Stepwise mutations of a nanobody against a T9SS type A sorting domain-containing protein

The target is the T9SS type A sorting domain-containing protein from Lutibacter sp., possibly a single domain of it.

Target sequence: RNFDKNQNLPLGLKTAQDGLINIKIDSLANIDNNLKLYVKDSLTGETYSLKDNPFEMNLAAGDYNNRFSIVFQPRLKTPDEITLKEGFNVASSTSNQIVLNKTIDTQILGIYVYNTLGQVILVQTNNLEDRTITIPINATTGVYILRINTTNGLVSKKIFIE

Starting nanobody, with both chains numbered sequentially from their first residue: QVQLVESGGALVQPGGSLRLSCAASGFTFSSNVLRWYRQAPGKEREWVAGMIWDDGETSYEDSVKGRFTISRDDARNTVYLQMNSLKPEDTAVYYCNVEKYYDYWGQGTQVTVSS

Computed backbone of the complex, before any changes:
Amino acid sequence: RNFDKNQNLPLGLKTAQDGLINIKIDSLANIDNNLKLYVKDSLTGETYSLKDNPFEMNLAAGDYNNRFSIVFQPRLKTPDEITLKEGFNVASSTSNQIVLNKTIDTQILGIYVYNTLGQVILVQTNNLEDRTITIPINATTGVYILRINTTNGLVSKKIFIE
Amino acid sequence: QVQLVESGGALVQPGGSLRLSCAASGFTFSSNVLRWYRQAPGKEREWVAGMIWDDGETSYEDSVKGRFTISRDDARNTVYLQMNSLKPEDTAVYYCNVEKYYDYWGQGTQVTVSS
């Protein structure tokens, strides 16, 4: 079964009167226990976890067909909220693949991998738009330097390829 | 290639008015969500107002509701923030933001409200 955590499930909401609305999860079926659900308010860009609490908001009467959606990832943090280095995390690094997660709102311009001698062994300048970036590589087990060039600056991370 | 440029920031007296502009190049605003943020010295950036381009739905942060109005000019590919009845606590750098595939941010424009 294929699940796309990048999905955005639009919600249509109509209220007859001004008031507090409540969106909650009644039940889950056929869902990984680690799956996280959020309401996204497109007007603010904020995401609100549904894991422990319902989403509540006061709304004027009206139709809200383009404002709310269900998403499976929280909003990206701004560079003011976290440092650039904190916004990148190597999820895995094997001889044939590095998986990089981005949690900061920045554009990646390029990814570079260096060996300990300072030689570039990989350059990737495409397929950098997603929060999870797959970096195909052919490298032996050992220590490498991952450099991430972003619109907000450079990040270097020492990584161990298994 | 894709740029947002804010303009219109100035020094104004309390009670005054100012209109900020955000012009886009390299893309059009259609089918996007437009937002204004501000950041006062020593504070985190905060959301001020948002607009869904296609249907015109807007929302405002409570402290600016009734004083600020977000609007648009499709022909000029520009979003505006009309700020009336300005107060010293409105002093901040104001940023426009567009969500598409990425969030795009401008460089900001300084608004100072002081006598």
């Amino acid at each position: 079964r294929n699940f796309d955590k990048n999905q955005n499930l639009p919600l249509g909401l109509k209220t007859a009167q001004d008031g507090l609305i409540n969106i909650k999860i009644d039940s889950l079926a056929n869902i990984d226990n680690n799956l996280k659900l959020y309401v996204k308010d497109s007007l603010t860009g904020e995401t609100y976890s549904l894991k422990d609490n319902p989403f509540e908001m006061n709304l004027a009467a009206g139709d809200y067909n383009n404002r709310f959606s269900i998403v499976f990832q929280p909003r990206l943090k701004t560079p003011d909220e976290i440092t650039l280095k904190e916004g990148f995390n190597v999820a895995s690094s094997t001889s044939n693949q590095i998986v990089l997660n981005k949690t900061i709102d920045t554009q990646i311009l390029g990814i570079y991998v260096y060996n300990t001698l300072g030689q570039v062994i990989l350059v990737q300048t495409n397929n950098l738009e997603d929060r999870t970036i797959t970096i195909p590589i052919n490298a032996t087990t050992g220590v490498y330097i991952l450099r991430i060039n972003t619109t907000n600056g450079l990040v270097s991370k020492k990584i161990f390829i298994e | 290639q894709v740029q947002l440029v804010e303009s219109g920031g100035a020094l104004v007296q309390p009670g005054g008015s100012l209109r900020l502009s955000c012009a886009a190049s390299g893309f059009t605003f259609s089918s996007n969500v437009l937002r204004w943020y501000r950041q006062a010295p020593g504070k985190e950036r905060e959301w001020v107002a948002g607009m869904i381009w296609d249907d015109g739905e807007t929302s405002y942060e409570d402290s600016v509701k009734g004083r600020f109005t977000i609007s648009r000019d499709d022909a000029r590919n520009t979003v505006y923030l009309q700020m009336n009845s300005l107060k010293p606590e409105d002093t901040a750098v104001y940023y426009c933001n567009v969500e598409k595939y990425y969030d795009y941010w401008g460089q900001g424009t300084q608004v100072t409200v002081s006598s």

All structures and outcomes described here were computed, not measured in a laboratory.

The first step combined two mutations in the binder, R35I in CDR1 and Y101F in CDR3. Together they were predicted to destabilize the complex severely, so the starting design remained the parent. In that parent, the side chain of R35 hydrogen-bonded to the backbone of target S42 and L43 and packed against target T44, while Y101 lay against target E129. With both changes in place, the binder could no longer be positioned with confidence, so there were no new contacts to read. Isoleucine cannot form side-chain hydrogen bonds, which may explain the loss, but this pair alone cannot show which mutation was responsible.

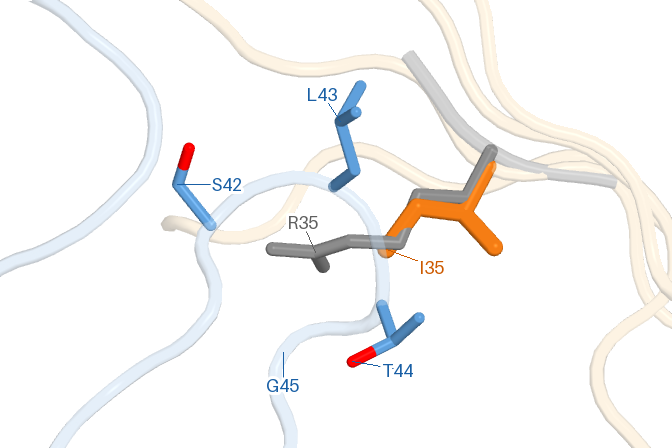
Close-up of R35I laid onto the earlier design's pose, with the old side chain in gray, the new one in orange and target residues S42, L43, T44 and G45 in blue. Dashes in these pictures mark polar contacts in a single prediction; the text counts only contacts that most of the models share.

The second step tested R35M by itself. This single mutation was also predicted to destabilize the complex by a large margin, and the parent stayed unchanged. The arginine it replaced had the same contacts as before: hydrogen bonds to the backbone of target S42 and L43, and packing on T44. Again no trustworthy placement emerged for the variant. Methionine is long and flexible but has no charge and no hydrogen-bonding group to match arginine's, so polar contact probably matters here more than bulk. Because nothing else changed, this result belongs to position 35 alone.

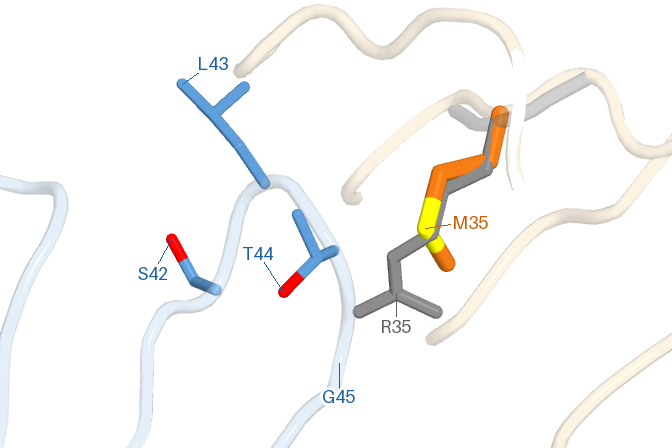
Close-up of R35M laid onto the earlier design's pose, with target residues S42, L43, T44 and G45.

Next came Y101R, in CDR3. It was predicted to stabilize the complex, and the arginine was carried forward into a new parent. The tyrosine had packed on target E129 without any recorded polar contact. The arginine kept that packing and added a salt bridge to target D130. The likely reason is charge: this patch of the target is acidic, and a positive side chain suits it better than a neutral ring.

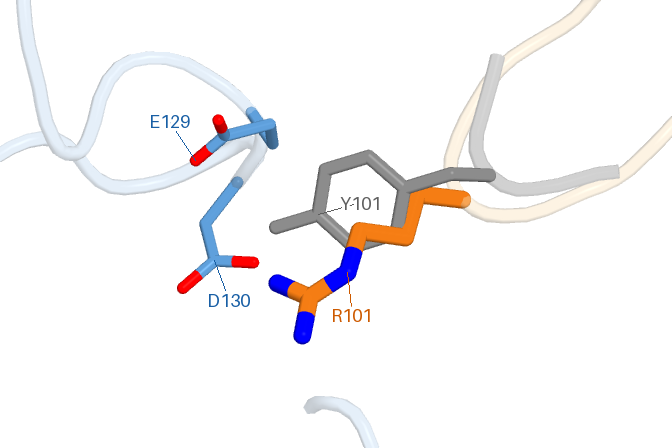
Close-up of Y101R, with target residues E129 and D130.

The fourth step was I52Y, in CDR2. The larger aromatic side chain was predicted to destabilize the complex, plainly though not drastically, and I52 was kept. Isoleucine had packed on target L43, N66 and R67. Tyrosine still packed on L43 and R67 and gained a hydrogen bond to target S42, but it no longer packed on N66. Elsewhere, binder D55 lost its hydrogen bond to N66 and binder E57 lost its packing on L43, while binder R45 gained a salt bridge to target D80 and packing on target T78. Binder R35 also gained packing on L43. With gains and losses this mixed, the contacts do not settle the matter; one possibility is that the bulkier ring disturbed its neighbors in CDR2.

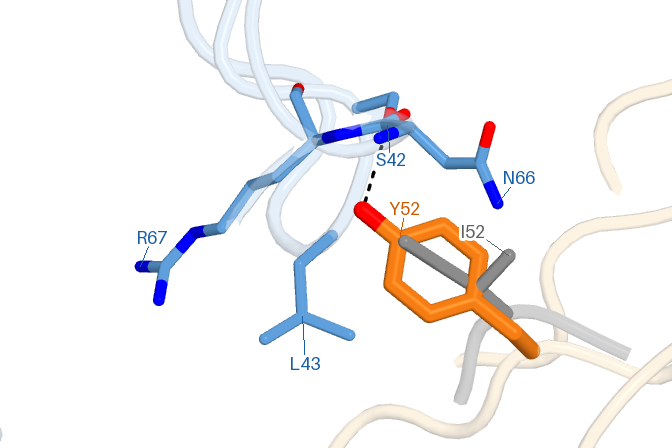
Close-up of I52Y, with target residues S42, L43, N66 and R67.

The fifth step, D55V, also fell in CDR2. It was predicted to leave the stability of the complex about the same, and the parent was retained. D55 had hydrogen-bonded to target N66; valine gave up that bond and packed on N66 instead. The exchange of a polar contact for a nonpolar one seems to have roughly balanced out, which suggests that the original hydrogen bond contributed little.

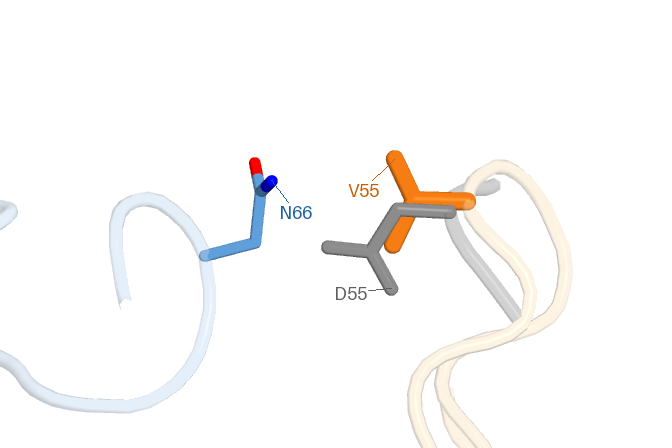
Close-up of D55V, with target residue N66.

Position 35 came up again in the sixth step, where R35Q was paired with S59D in CDR2. The pair was predicted to destabilize the complex strongly, and neither mutation was kept. R35 held its hydrogen bonds to the backbone of target S42 and L43 and its packing on T44, even though it sat near the like-charged target K40. S59 made only slight contact with target L43 and R67. The variant had no dependable predicted pose. Glutamine can form hydrogen bonds, but it is shorter than arginine and uncharged, so it may not be able to replace it. S59D could have contributed too, and this step does not separate the two.

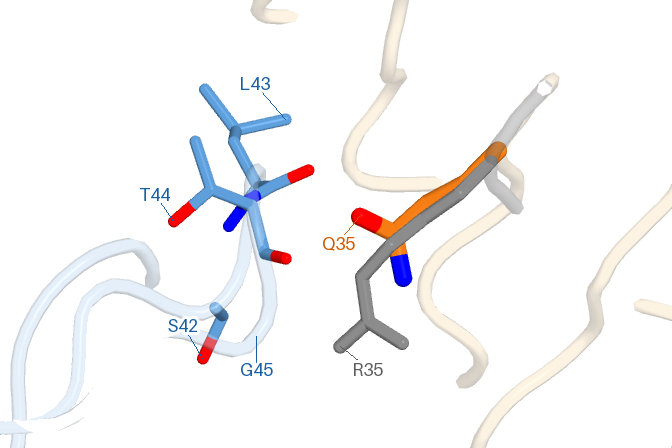
Close-up of R35Q laid onto the earlier design's pose, with target residues S42, L43, T44 and G45.

The seventh step paired R35Q with a different partner, Y102Q in CDR3. Once more the complex was predicted to be greatly destabilized, and the parent did not change. Besides the R35 contacts already described, this step put at risk those of Y102, which packed on target Q107 and E129 and hydrogen-bonded to Q107. Glutamine is polar but lacks the aromatic ring, so some packing could have been lost there. The binder's position again could not be predicted reliably. R35Q was common to both failed pairs, which makes it a natural suspect, but it was never tested alone.

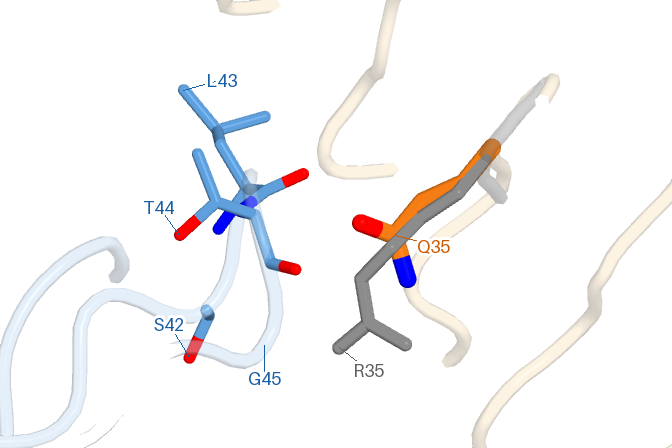
Close-up of R35Q laid onto the earlier design's pose, with target residues S42, L43, T44 and G45.

The eighth step changed two CDR3 residues, R101K and D103N. This pair was predicted to stabilize the complex, and both mutations entered the new parent. K101 still packed on target E129, but its salt bridge was now to E129 rather than D130. At position 103, the aspartate had packed on target D105 despite their matching negative charges; asparagine kept the packing without the charge. Binder R35 also gained packing on target L43. Relief of the repulsion at D105 is a reasonable explanation, although the two mutations were not tested separately.

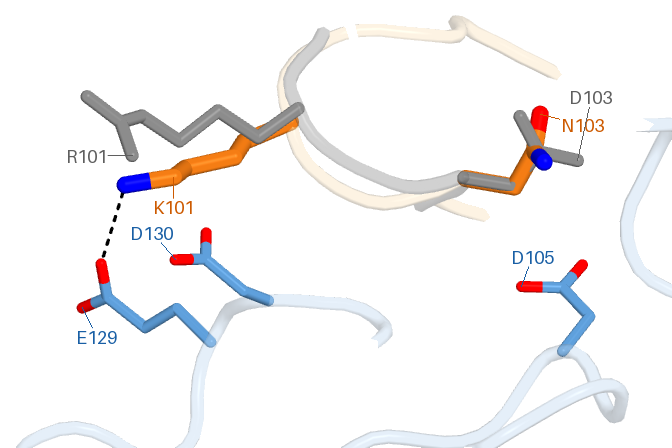
Close-up of R101K and D103N, with target residues D105, E129 and D130.

The ninth step returned to position 55 with D55N. It was predicted to make little difference to the stability of the complex, and D55 stayed in the parent. The aspartate's hydrogen bond to target N66 disappeared, leaving asparagine with only slight contact there. As with valine, losing this bond had no clear cost, which supports the view that position 55 is tolerant.

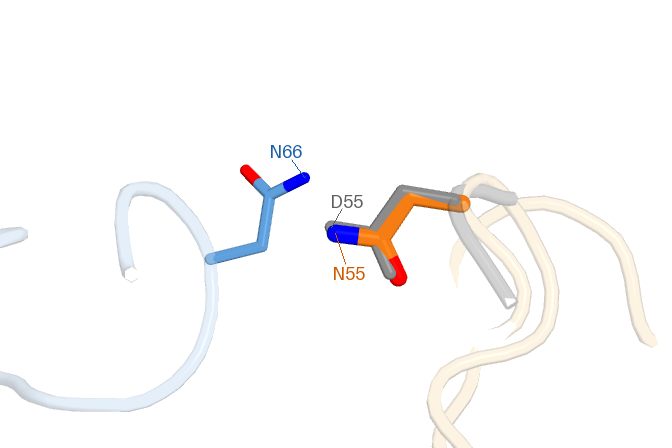
Close-up of D55N, with target residue N66.

The tenth step joined four mutations: N32S in CDR1, and D54S, D55N and S59L in CDR2. The combination was predicted to stabilize the complex, and all four were carried forward. S59 had made only slight contact with target L43 and R67, whereas L59 packed properly on L43. N55 kept a hydrogen bond to target N66, S54 made only slight contact with N66, and position 32 had no steady target contact before or after. Binder Y102 gained a hydrogen bond to target D130. Against this, V33 lost its packing on L43, and R35 lost both its packing on L43 and its hydrogen bond to the L43 backbone. The nonpolar match between L59 and L43 may have helped, but the credit cannot be assigned to any one mutation.

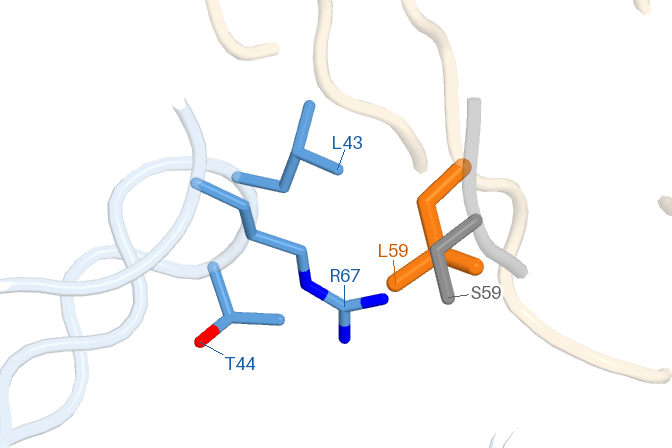
Close-up of S59L, with target residues L43, T44 and R67.

The eleventh step changed four residues at once: R35S, N55F, E57Y and L59H. They were predicted to destabilize the complex severely, and the parent was kept. R35 was now hydrogen-bonded to the backbone of target S42 and packed on T44 and G45; N55 hydrogen-bonded to N66; E57 and L59 both packed on L43. No confident arrangement was found for the variant. Serine is far too short to replace arginine's reach, which fits the earlier results at position 35, but the other three changes may also have done harm.

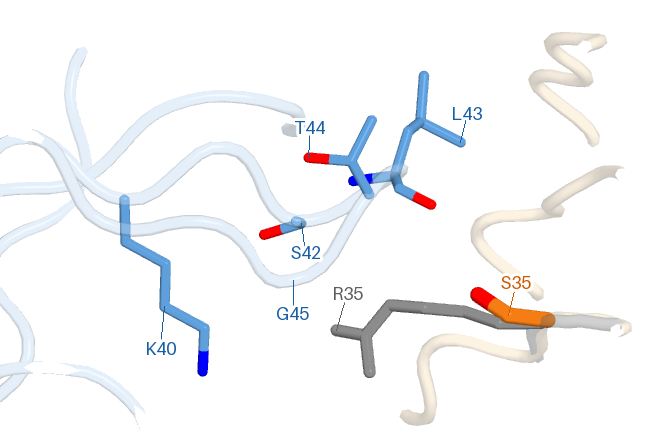
Close-up of R35S laid onto the earlier design's pose, with target residues K40, S42, L43, T44 and G45.

The twelfth step combined I52P, E57L and L59S in CDR2 with N103D in CDR3. The set was predicted to destabilize the complex heavily, and none of it was adopted. I52 had packed on target L43, N66 and R67, E57 and L59 on L43, and N103 had both packed on and hydrogen-bonded to D105. The variant could not be placed reliably. S59 and D103 had both been present in earlier parents with a usable pose, so I52P and E57L look more suspect; proline's rigidity is one possible cause.

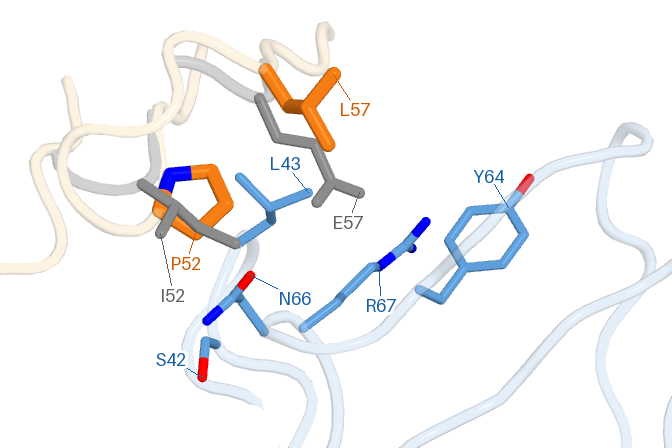
Close-up of I52P and E57L laid onto the earlier design's pose, with target residues S42, L43, Y64, N66 and R67.

The thirteenth step made four CDR2 mutations, I52E, S54L, T58L and L59Q. A large loss of stability was predicted for the complex, and the parent stood. I52 and L59 supplied nonpolar packing on target L43, while S54 and T58 made only slight contacts, with N66 and L43 respectively. With the mutations, the predicted pose was lost. Replacing two nonpolar side chains with a charged one and a polar one probably weakened the match to L43, though the individual effects remain unknown.

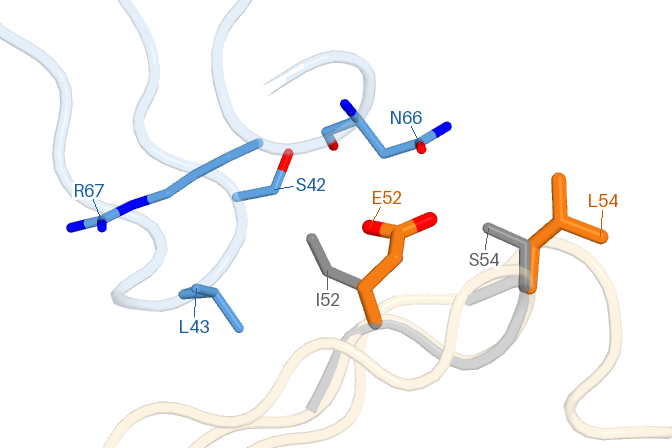
Close-up of I52E and S54L laid onto the earlier design's pose, with target residues S42, L43, N66 and R67.

The fourteenth step brought together R35K, G50D, I52V and Y102D. This group was predicted to destabilize the complex greatly, and the parent was unchanged. Y102 had packed on target E129 and D130 and hydrogen-bonded to D130, so an aspartate there would place negative charge beside negative charge. G50 had only slight contact with L43, while R35 and I52 had the contacts described above. No dependable pose remained. Lysine keeps arginine's charge and valine resembles isoleucine, so the charge clash at 102 is a plausible cause, but not an isolated one.

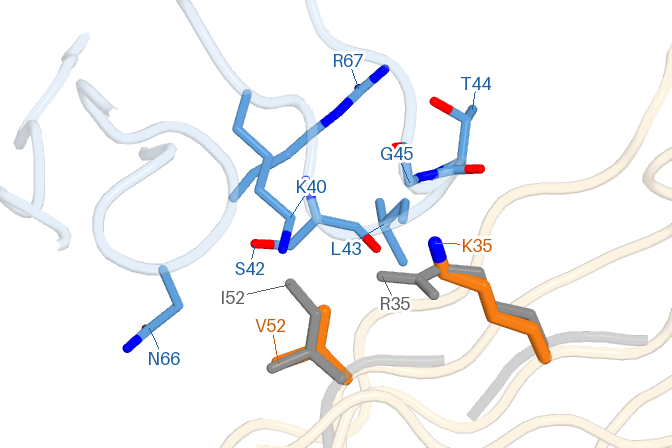
Close-up of R35K and I52V laid onto the earlier design's pose, with target residues K40, S42, L43, T44, G45, N66 and R67.

The fifteenth step was G50E with T58P, both in CDR2. The two were predicted to destabilize the complex by a wide margin, and they were not kept. Both original residues made only slight contact with target L43, so lost contacts explain little. A large charged side chain in place of glycine, or a rigid proline, may have disturbed the loop, but the pose was lost and the cause cannot be pinned down.

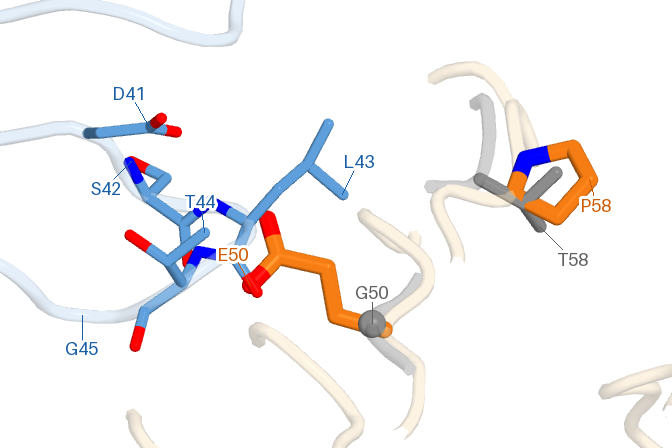
Close-up of G50E and T58P laid onto the earlier design's pose, with target residues D41, S42, L43, T44 and G45.

The best design overall was therefore the parent set at the tenth step, carrying N32S, D54S, D55N, S59L, Y101K and D103N relative to the start. It is predicted to form a far more stable complex than the starting design, with moderate confidence in its interface.

Final sequence: QVQLVESGGALVQPGGSLRLSCAASGFTFSSSVLRWYRQAPGKEREWVAGMIWSNGETLYEDSVKGRFTISRDDARNTVYLQMNSLKPEDTAVYYCNVEKKYNYWGQGTQVTVSS

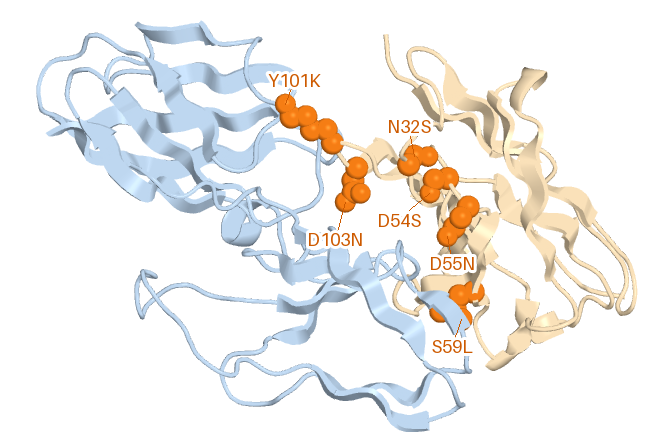
The whole final complex, with the target in pale blue, the binder in pale orange and the side chains that differ from the start as orange spheres.

For this target, the predictions favor keeping arginine at binder position 35, where it reaches the backbone around target S42. Methionine failed there alone, and isoleucine, glutamine, serine and lysine failed in combinations. Around target L43, they favor nonpolar packing from I52 and probably L59; tyrosine at 52 was worse on its own, while proline, glutamate and valine appeared only in failed groups. Near the acidic target residues E129 and D130, a positive side chain at 101 is favored over tyrosine, and an aromatic residue at 102 looks safer than aspartate or glutamine. Opposite target D105, a neutral asparagine at 103 is probably preferable to aspartate. Position 55 tolerates change, whereas bulk at G50 or proline at T58 is best avoided until each is tested alone. The final model also relies on contacts that were never varied: E99 with target K40, Y37 and W47 with the backbone of T44 and L43, and W105 with D105. The predictions give no reason to disturb them.